Side-chain replacements in an antibody Fv against an Actinomycetota protein

The target is an unannotated protein from an Actinomycetota bacterium, possibly just one domain of it.

Target (residues written without a prefix): MNADLVAAAIGGALRADSVIFLTDVDGIYRKWPDKSSIIDEISVEDLKSIENSFTDGMIPKVKAAINAIDSGAFSVRITNGTKLDAVLDALDNRGGTVVVA

Starting Fv (heavy chain H: and light chain L:, each numbered sequentially): VH: EVQLQESGPSLVKPSQTLSLTCSVTGDSLTERSWSWIRKFPGNKLEYMGYINLVDSTYYHPSLKSRISITRDTSKNQYYLQLNSVTTEDTATYYCARYSSKYWGQGTSVTVSS VL: DIVLTQSPATLSVTPGDSVSLSCRASQSVKKYLHWYQQKSHESPRLLIKYASNLESGIPSRFSGSGSGTDFTLSINSVETEDFGMYFCQQTSNKTQTFGGGTKLEIK

Folding the sequences together gives this model.
């Protein structure tokens, strides 16, 4: 688990029901780098069913999201922590990818 | 802009199968999960189920024996089949993206002899 | 199934009034409660996600509050375009459910 995913997992423990992962990408891509392939919302069960379809840098993000839900978080939002507008949107429950239990 | 449009018959006889189509533009079926929702006379909404990114489905337990949701990604369409309908299945049927932000306009279906 | 009970069933008001609509869940749904408006011959329109998060493009006179089992949709100074049905929805589990609705009508 890289440093980005560790930091987000710690943030999840501080917010018992919801986790925001601040990463280097705008969300979870089905087809990197096609922005239209960013998943908007998905259940953890459905994400597990397609887990093997992800490659490269998406793999650790998908695994971290699944682990956070399995560890008790209701939802995980993955967004780009390097973009102020994406962070503000995430705090407002918009943007990125949201994984729900 | 994501748009969904329901199509299918407005009248179905009891014991027959209701078949509806949702045509999607502005989005790809393979990138999302897709739902069917219906509204009964008297304004009761029921979440019927969804089909996910890899053709796995979830169905409301009360419908599980009669419902089928399928898709054709080459046409960017997904489908509802509801078997053995009764007058209790009279409703307006909506297709919607899983997040429920985008809905079709709805199609009214009456089940009557 | 988690039952959502909306009250009142019908609320008759004059434009300019401020109103509150109630949604009560049979068990905790935490903040996974959403509000929709549906006018005659239209599809539902998402107003509020996660109890209190106003959707983009929705007027600020709409607001939501609550957590757990008791939720409120508030409309500050009702306008004529606000008349119609209002539904709550829970997504805390896979068997998503809707409330029975509140009809907001002109007095």
């Amino acid at each position: 688990m890289n440093a980005d995913l560790v930091a987000a997992a710690i943030g999840g423990a501080l917010r018992a029901d919801s986790v925001i992962f601040l990463t280097d990408v705008d969300g979870i891509y089905r087809k990197w780098p096609d922005k239209s392939s960013i998943i908007d919302e998905i259940s953890v069960e459905d994400l597990k069913s397609i887990e093997n379809s992800f490659t490269d840098g998406m793999i650790p993000k998908v695994k971290a999201a699944i682990n956070a839900i399995d560890s008790g978080a209701f939802s995980v939002r993955i967004t780009n922590g390097t973009k102020l507008d994406a962070v503000l949107d995430a705090l407002d429950n918009r943007g990125g990818t949201v994984v729900v239990a | 802009e994501v748009q969904l449009q329901e199509s299918g018959p407005s009248l179905v006889k009891p014991s027959q199968t209701l078949s509806l189509t949702c045509s999607v533009t502005g989005d790809s079926l393979t990138e999302r999960s897709w739902s069917w929702i219906r509204k009964f006379p008297g304004n009761k909404l029921e979440y019927m189920g969804y089909i996910n990114l890899v053709d796995s489905t979830y169905y409301h337990p009360s419908l599980k024996s009669r419902i089928s949701i399928t898709r054709d990604t080459s046409k960017n369409q997904y489908y509802l089949q509801l078997n053995s309908v009764t007058t209790e299945d009279t409703a307006t049927y909506y297709c919607a993206r899983y997040s429920s932000k985008y809905w079709g306009q709805g199609t009214s279906v009456t089940v009557s002899s | 199934d988690i039952v959502l009970t909306q009250s009142p069933a019908t609320l008759s008001v004059t434009p300019g009034d401020s109103v509150s609509l109630s949604c009560r869940a049979s068990q905790s749904v935490k903040k996974y409660l959403h509000w929709y408006q549906q006018k005659s011959h239209e599809s539902p329109r998402l107003l509020i996600k996660y109890a209190s998060n106003l959707e983009s493009g929705i007027p600020s006179r709409f607001s939501g509050s609550g957590s757990g089992t008791d939720f409120t949709l508030s409309i500050n100074s009702v306008e004529t375009e606000d008349f119609g049905m209002y539904f709550c929805q829970q997504t805390s589990n896979k068997t998503q459910t809707f409330g029975g609705g509140t009809k907001l009508e002109i007095k």

All structures and binding outcomes here are computed predictions, not assay measurements.

With H:T30I + H:Y50I + H:Y98L, the complex is predicted to hold about as well as the starting design, which remains the running best. Isoleucine cannot make H:Y50's hydrogen bond to D46 and loses steady contact. H:L98 rests against E45 where the tyrosine only grazed S43, and H:30 still just brushes R30. The pose also changes, so this doesn't show that H:Y50 is dispensable in the original one.

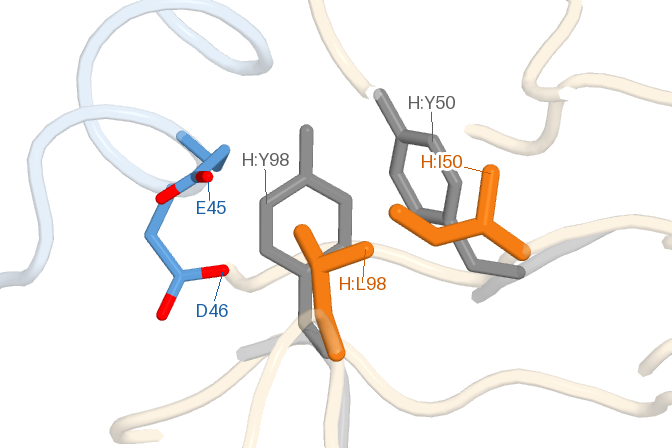
H:Y98L and H:Y50I near E45 and D46, with the old binder laid onto the new pose, old side chains gray, new ones orange and target residues blue. Only one of the repeated predictions is pictured each time, with dashes for its possible hydrogen bonds; the discussion ignores those that don't recur across predictions.

In silico, the H:R32H + H:S33T + H:S99G mutant's affinity falls far below the running best. The model cannot place it reliably. H:R32 had hydrogen-bonded to the I38 backbone and formed a salt bridge with D40, while the serines hardly met the target. Shorter, mostly neutral histidine is therefore the likeliest culprit.

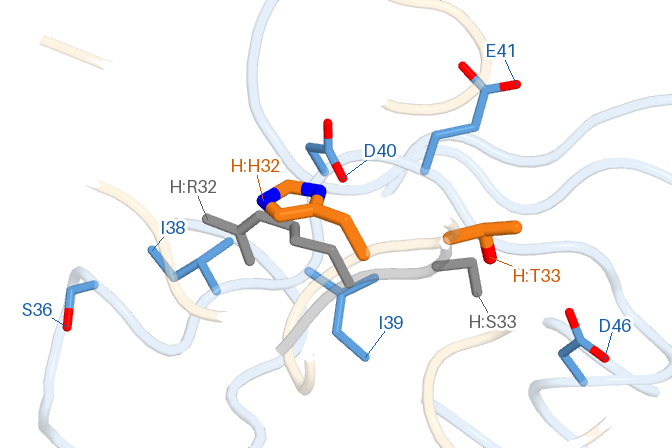
H:R32H and H:S33T overlaid on the earlier pose, with S36, I38, I39, D40, E41 and D46.

Mutant H:E31D + H:R32L behaves in the model as a badly compromised binder, with no dependable pose. Aspartate keeps the charge that paired H:E31 with K31 but has less reach, and leucine has no polar group to offer I38 or D40. Either could be responsible.

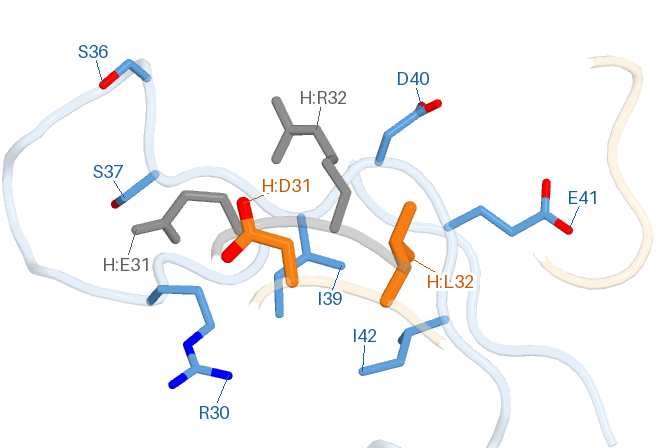
H:E31D and H:R32L near R30, S37 and D40.

With L:Y32F + L:Y50A in place, the binder is predicted to underperform the running best by a wide margin, and its position becomes uncertain. L:Y32 lay against F74, which phenylalanine should also manage, and L:Y50 only skimmed E41 and V100. Those contacts don't explain so large a drop.

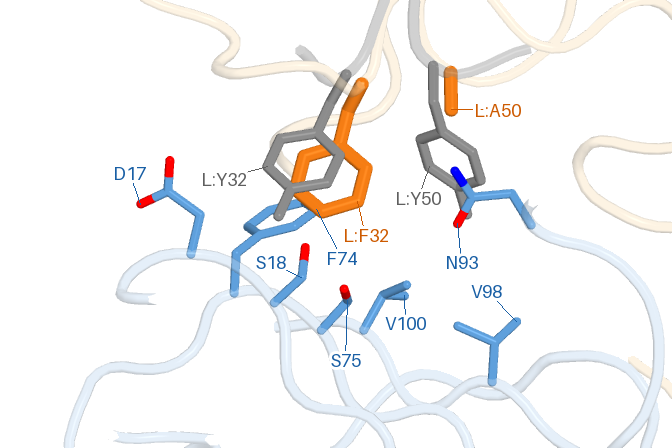
L:Y32F and L:Y50A overlaid on the earlier pose, near D17, F74, S75 and V100.

The H:R32H + L:N53T mutant shows sharply reduced predicted binding and no convincing docking. It alters the CDR-L2 residue that sat against N93 and again removes the arginine that bonded to I38 and D40. The repeat adds to the suspicion on H:R32H without isolating it.

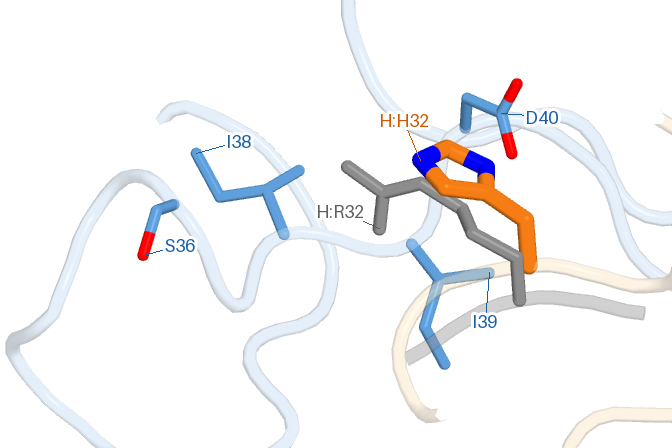
H:R32H overlaid on the earlier pose, with S36, I38, I39 and D40.

Owing to H:E31L + H:N52R + L:N53Y, the modelled complex weakens greatly and has no clear arrangement. Leucine cannot form the salt bridge to K31, and larger residues replace the asparagines at D46 and N93. Arginine might seem a natural partner for D46, but it may be too long for a spot asparagine already reaches.

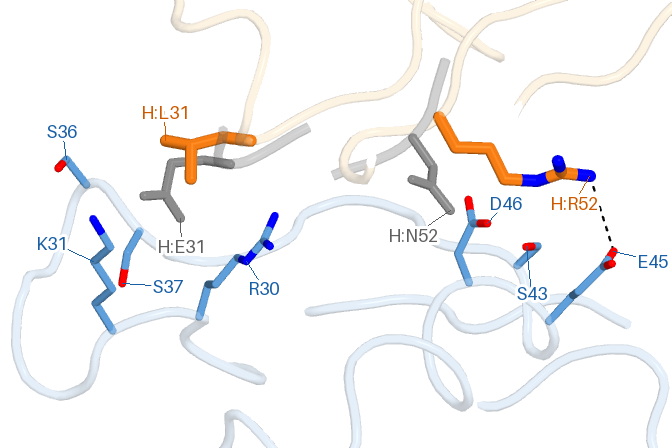
H:E31L and H:N52R near R30, K31, E45 and D46.

In silico, the L:Y32D + L:K94H mutant's affinity declines steeply, and no trustworthy pose emerges. The ring against F74 becomes a small acid, and the CDR-L3 lysine paired with E45 becomes a mostly uncharged histidine. Both plausibly cost something.

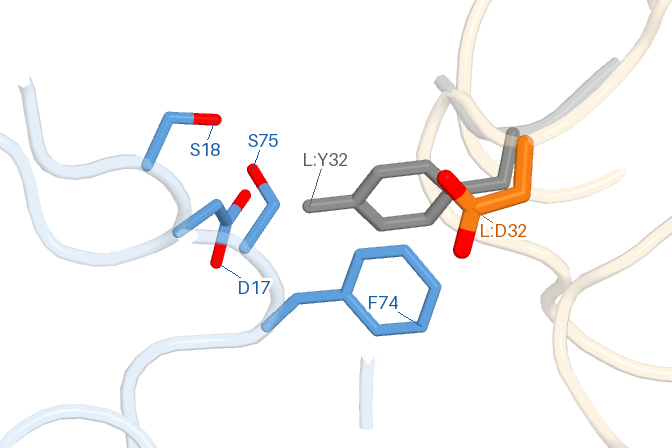
L:Y32D overlaid on the earlier pose, with D17, S18, F74 and S75.

Mutant H:N52F + H:Y98W comes out as a much poorer predicted binder that the model cannot seat with confidence. Phenylalanine cannot supply H:N52's hydrogen bond to D46, and tryptophan adds bulk where H:Y98 lightly met S43. As with arginine, H:52 may lack room for a large side chain.

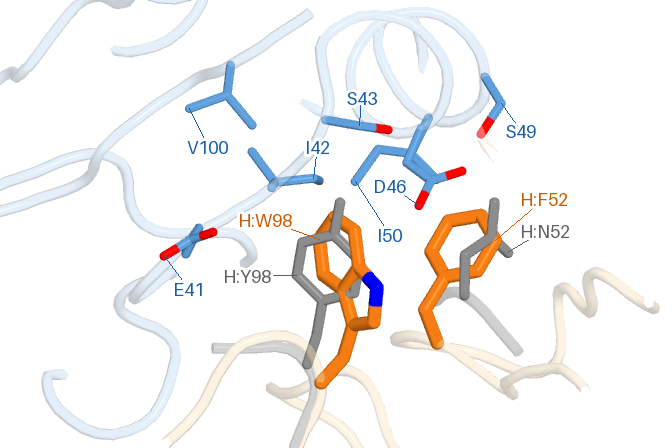
H:Y98W and H:N52F near E41, S43, D46 and I50.

With H:V54T + H:R97E + L:Y32P in place, predicted binding falls far short of the running best, and the pose is unresolved. Glutamate turns H:R97's attraction to D40 into a likely repulsion, proline removes the ring against F74, and threonine adds polarity beside I50. Their shares can't be separated.

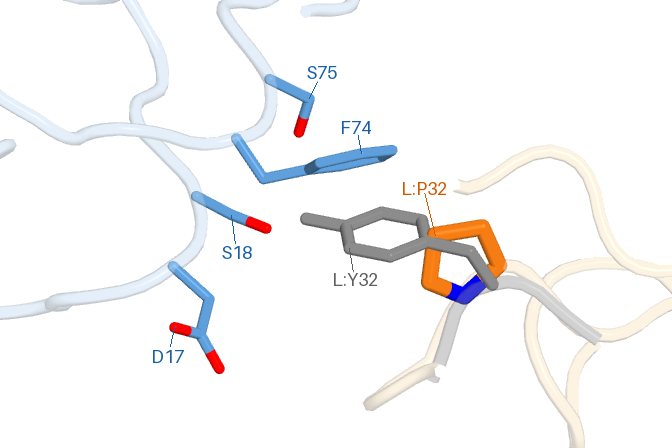
L:Y32P overlaid on the earlier pose, with D17, S18, F74 and S75.

The H:E31Y + H:V54S + L:S92R mutant shows greatly improved predicted binding and becomes the running best, carrying all three replacements forward. H:Y31 gives up the salt bridge to K31 but lies across R30, K31, S36 and S37 and hydrogen-bonds to D34. Next door, H:R32 trades its D40 salt bridge for a bond to the S36 backbone. H:S54 only brushes S49 and I50, where valine sat against I50, and L:92 has no steady contact before or after. A broad ring with a polar tip seems well suited to this target loop, though the tyrosine isn't tested alone.

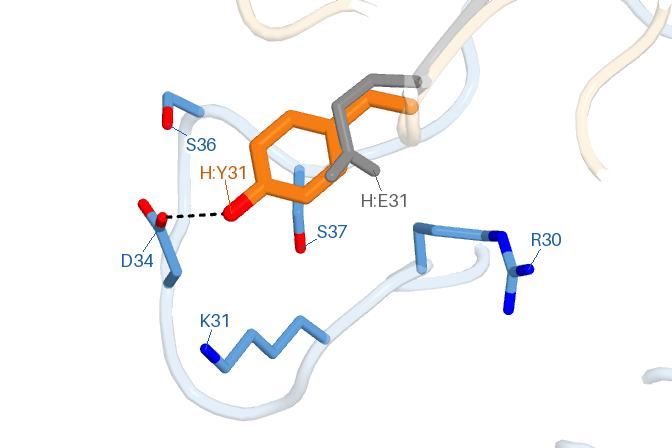
H:E31Y with R30, K31, D34, S36 and S37.

With L:K31Q + L:K94R, the complex is predicted to stay about as strong, so the running best is unchanged. L:K31, which in that design pairs with D17 and leans on F74, becomes a glutamine that just grazes N93. L:R94 preserves the E45 salt bridge and adds contact with S43, suggesting that either long positive side chain can serve there.

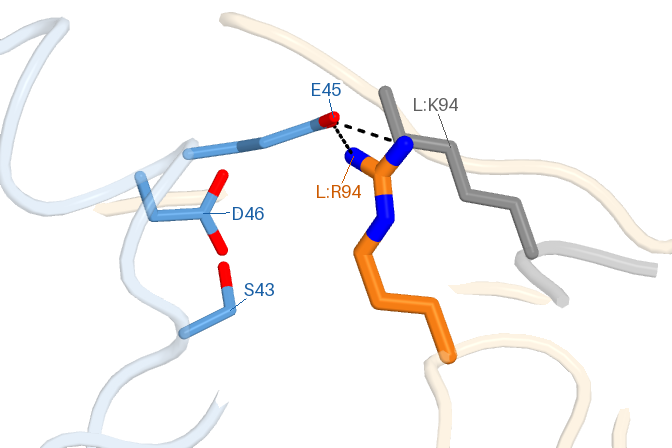
L:K94R with S43, E45 and D46.

In silico, the H:Y31F + L:Y50E mutant's affinity declines relative to the running best. Phenylalanine keeps the packing but lacks the hydroxyl for D34. L:Y50, by now hydrogen-bonded to E41 and lying against E41, F74 and V100, loses all of that as a glutamate, which E41 may repel. H:S99 picks up contact with E41, evidently not enough to compensate.

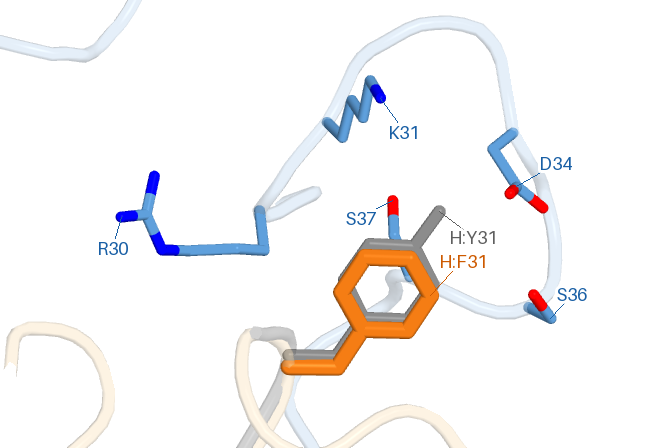
H:Y31F with R30, K31, D34, S36 and S37.

Mutant L:N53T + L:Q96K behaves as an improved binder in the model, and both replacements join the running best. L:N53 hydrogen-bonded to N93, whereas threonine bonds to the D92 backbone and nestles against N93 and R94. Its hydroxyl and methyl may fit this loop better. L:96 makes no steady contact either way, though an indirect effect is possible. H:Y98 gains packing on E41, while L:K31 leaves F74 and L:Y50 loses its E41 hydrogen bond and V100 contact, so those appear expendable.

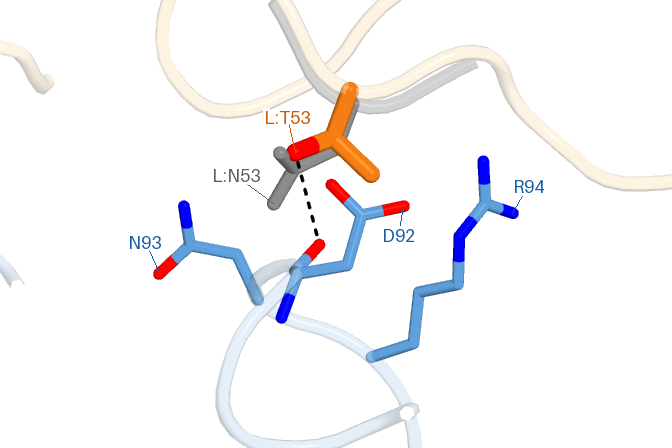
L:N53T with D92, N93 and R94, the old binder laid onto the new pose.

With H:Y31V + H:Y98F + L:T53D in place, the binder is predicted to trail the running best badly. Valine reaches only R30 and S37, losing K31, S36 and the D34 bond. L:D53 abandons the D92 to R94 loop for a salt bridge with R15. H:F98 lies against E41 and I42 just as tyrosine did, so the other two replacements are the likelier causes.

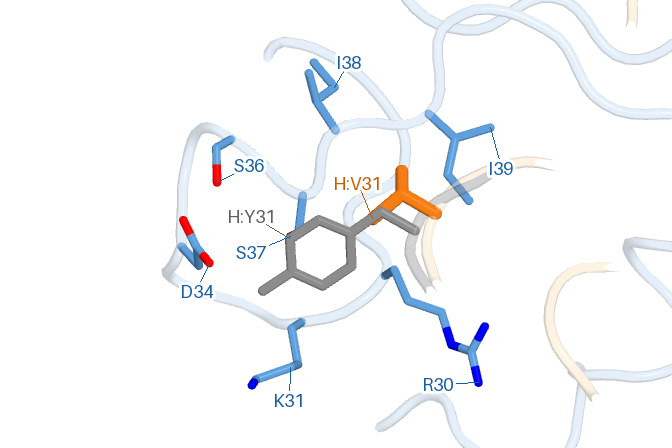
H:Y31V near R30, K31, D34, S36 and S37.

The H:S99I + L:K30N + L:K49F mutant shows reduced predicted binding. Each replacement removes a polar link to an acid: H:S99's hydrogen bond to D40, L:K30's salt bridge to D17 and framework L:K49's to E41. Instead, H:I99 rests on E41, L:N30 rests on F74 and L:F49 skims N93, while H:Y98 slips off E41. New hydrogen bonds from H:N52 to S49 and L:Y50 to E41 don't make up the difference, suggesting that these acids prefer their original partners.

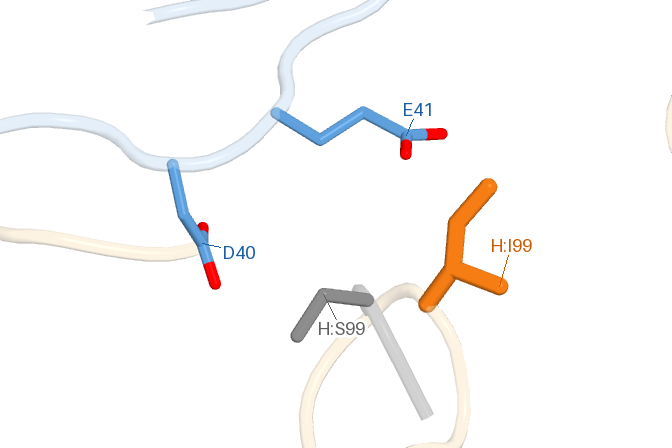
H:S99I with D40 and E41.

Owing to H:R32V + L:Y32N + L:K94N, the predicted complex weakens severely, leaving no credible pose. Valine cannot make H:R32's bonds to the S36 and I38 backbone, and L:N94 has no charge for E45. L:Y32 in the running best hydrogen-bonds to D17 and S75 while lying against them and F74, which asparagine is probably too short to do. That role for the hydroxyl might also bear on the earlier L:Y32F mutant.

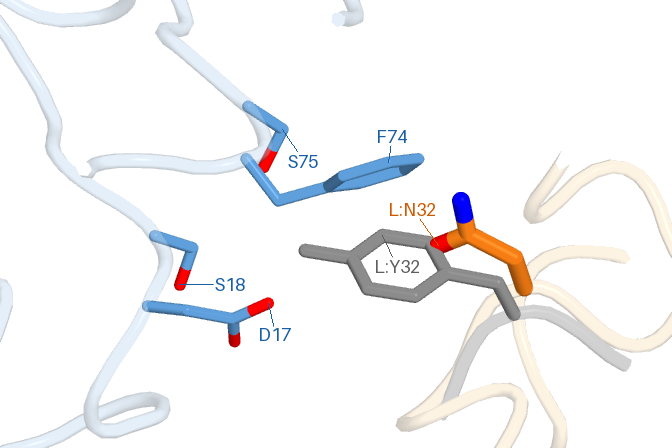
L:Y32N overlaid on the earlier pose, with D17, S18, F74 and S75.

In silico, the H:R32Y + L:Y32P mutant's affinity drops far below the running best. H:Y32 keeps both backbone hydrogen bonds and adds packing on I39 and D40, and L:K30 gains contact with F74, but L:P32 makes no steady contact at all. That points to the lost light-chain tyrosine, although losing arginine's charge near D40 could also matter.

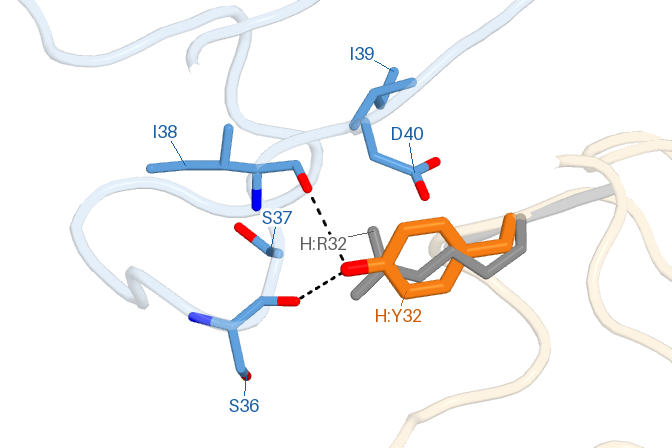
H:R32Y with S36, S37, I38, I39 and D40.

The best design overall is H:E31Y + H:V54S + L:S92R + L:N53T + L:Q96K, with a confidently modelled interface and far better predicted binding than the start. In its final model, H:S54 also hydrogen-bonds to S49 and L:R92 lies against F74.

Final Fv: VH: EVQLQESGPSLVKPSQTLSLTCSVTGDSLTYRSWSWIRKFPGNKLEYMGYINLSDSTYYHPSLKSRISITRDTSKNQYYLQLNSVTTEDTATYYCARYSSKYWGQGTSVTVSS VL: DIVLTQSPATLSVTPGDSVSLSCRASQSVKKYLHWYQQKSHESPRLLIKYASTLESGIPSRFSGSGSGTDFTLSINSVETEDFGMYFCQQTRNKTKTFGGGTKLEIK

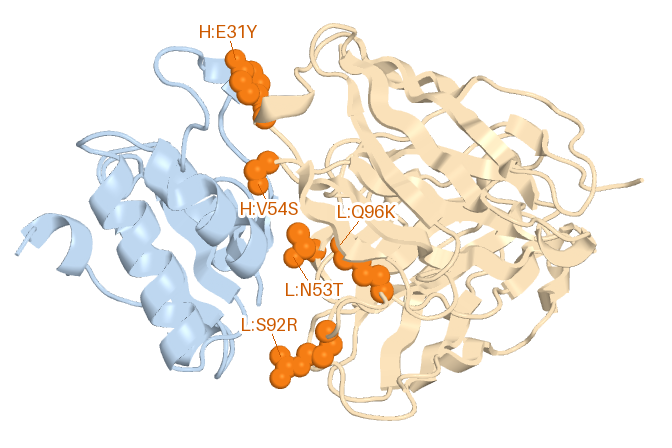
The whole final complex, target pale blue and binder pale orange, with side chains that differ from the start as orange spheres.

The predictions favor tyrosines that both pack and hydrogen-bond: H:Y31 on the loop around D34, and L:Y32 among D17, F74 and S75. They favor arginine at H:32 for the S36 and I38 backbone, and a small polar threonine at L:53 for the D92 to R94 loop. The target's acids are best met by positive charges, with H:R97 at D40, L:K49 at E41, L:K30 at D17 and lysine or arginine at L:94 for E45. Neutral donors complete the set, with H:S99 at D40 and H:Y50 and H:N52 at D46, while H:L53 supplies hydrophobic contact with I42 and I50.

The predictions argue against replacing H:R32 or L:Y32, shrinking H:Y31, putting bulk at H:52, or placing acidic residues near the target's own acids. Every mutant combines several replacements, so these preferences are inferences about each position.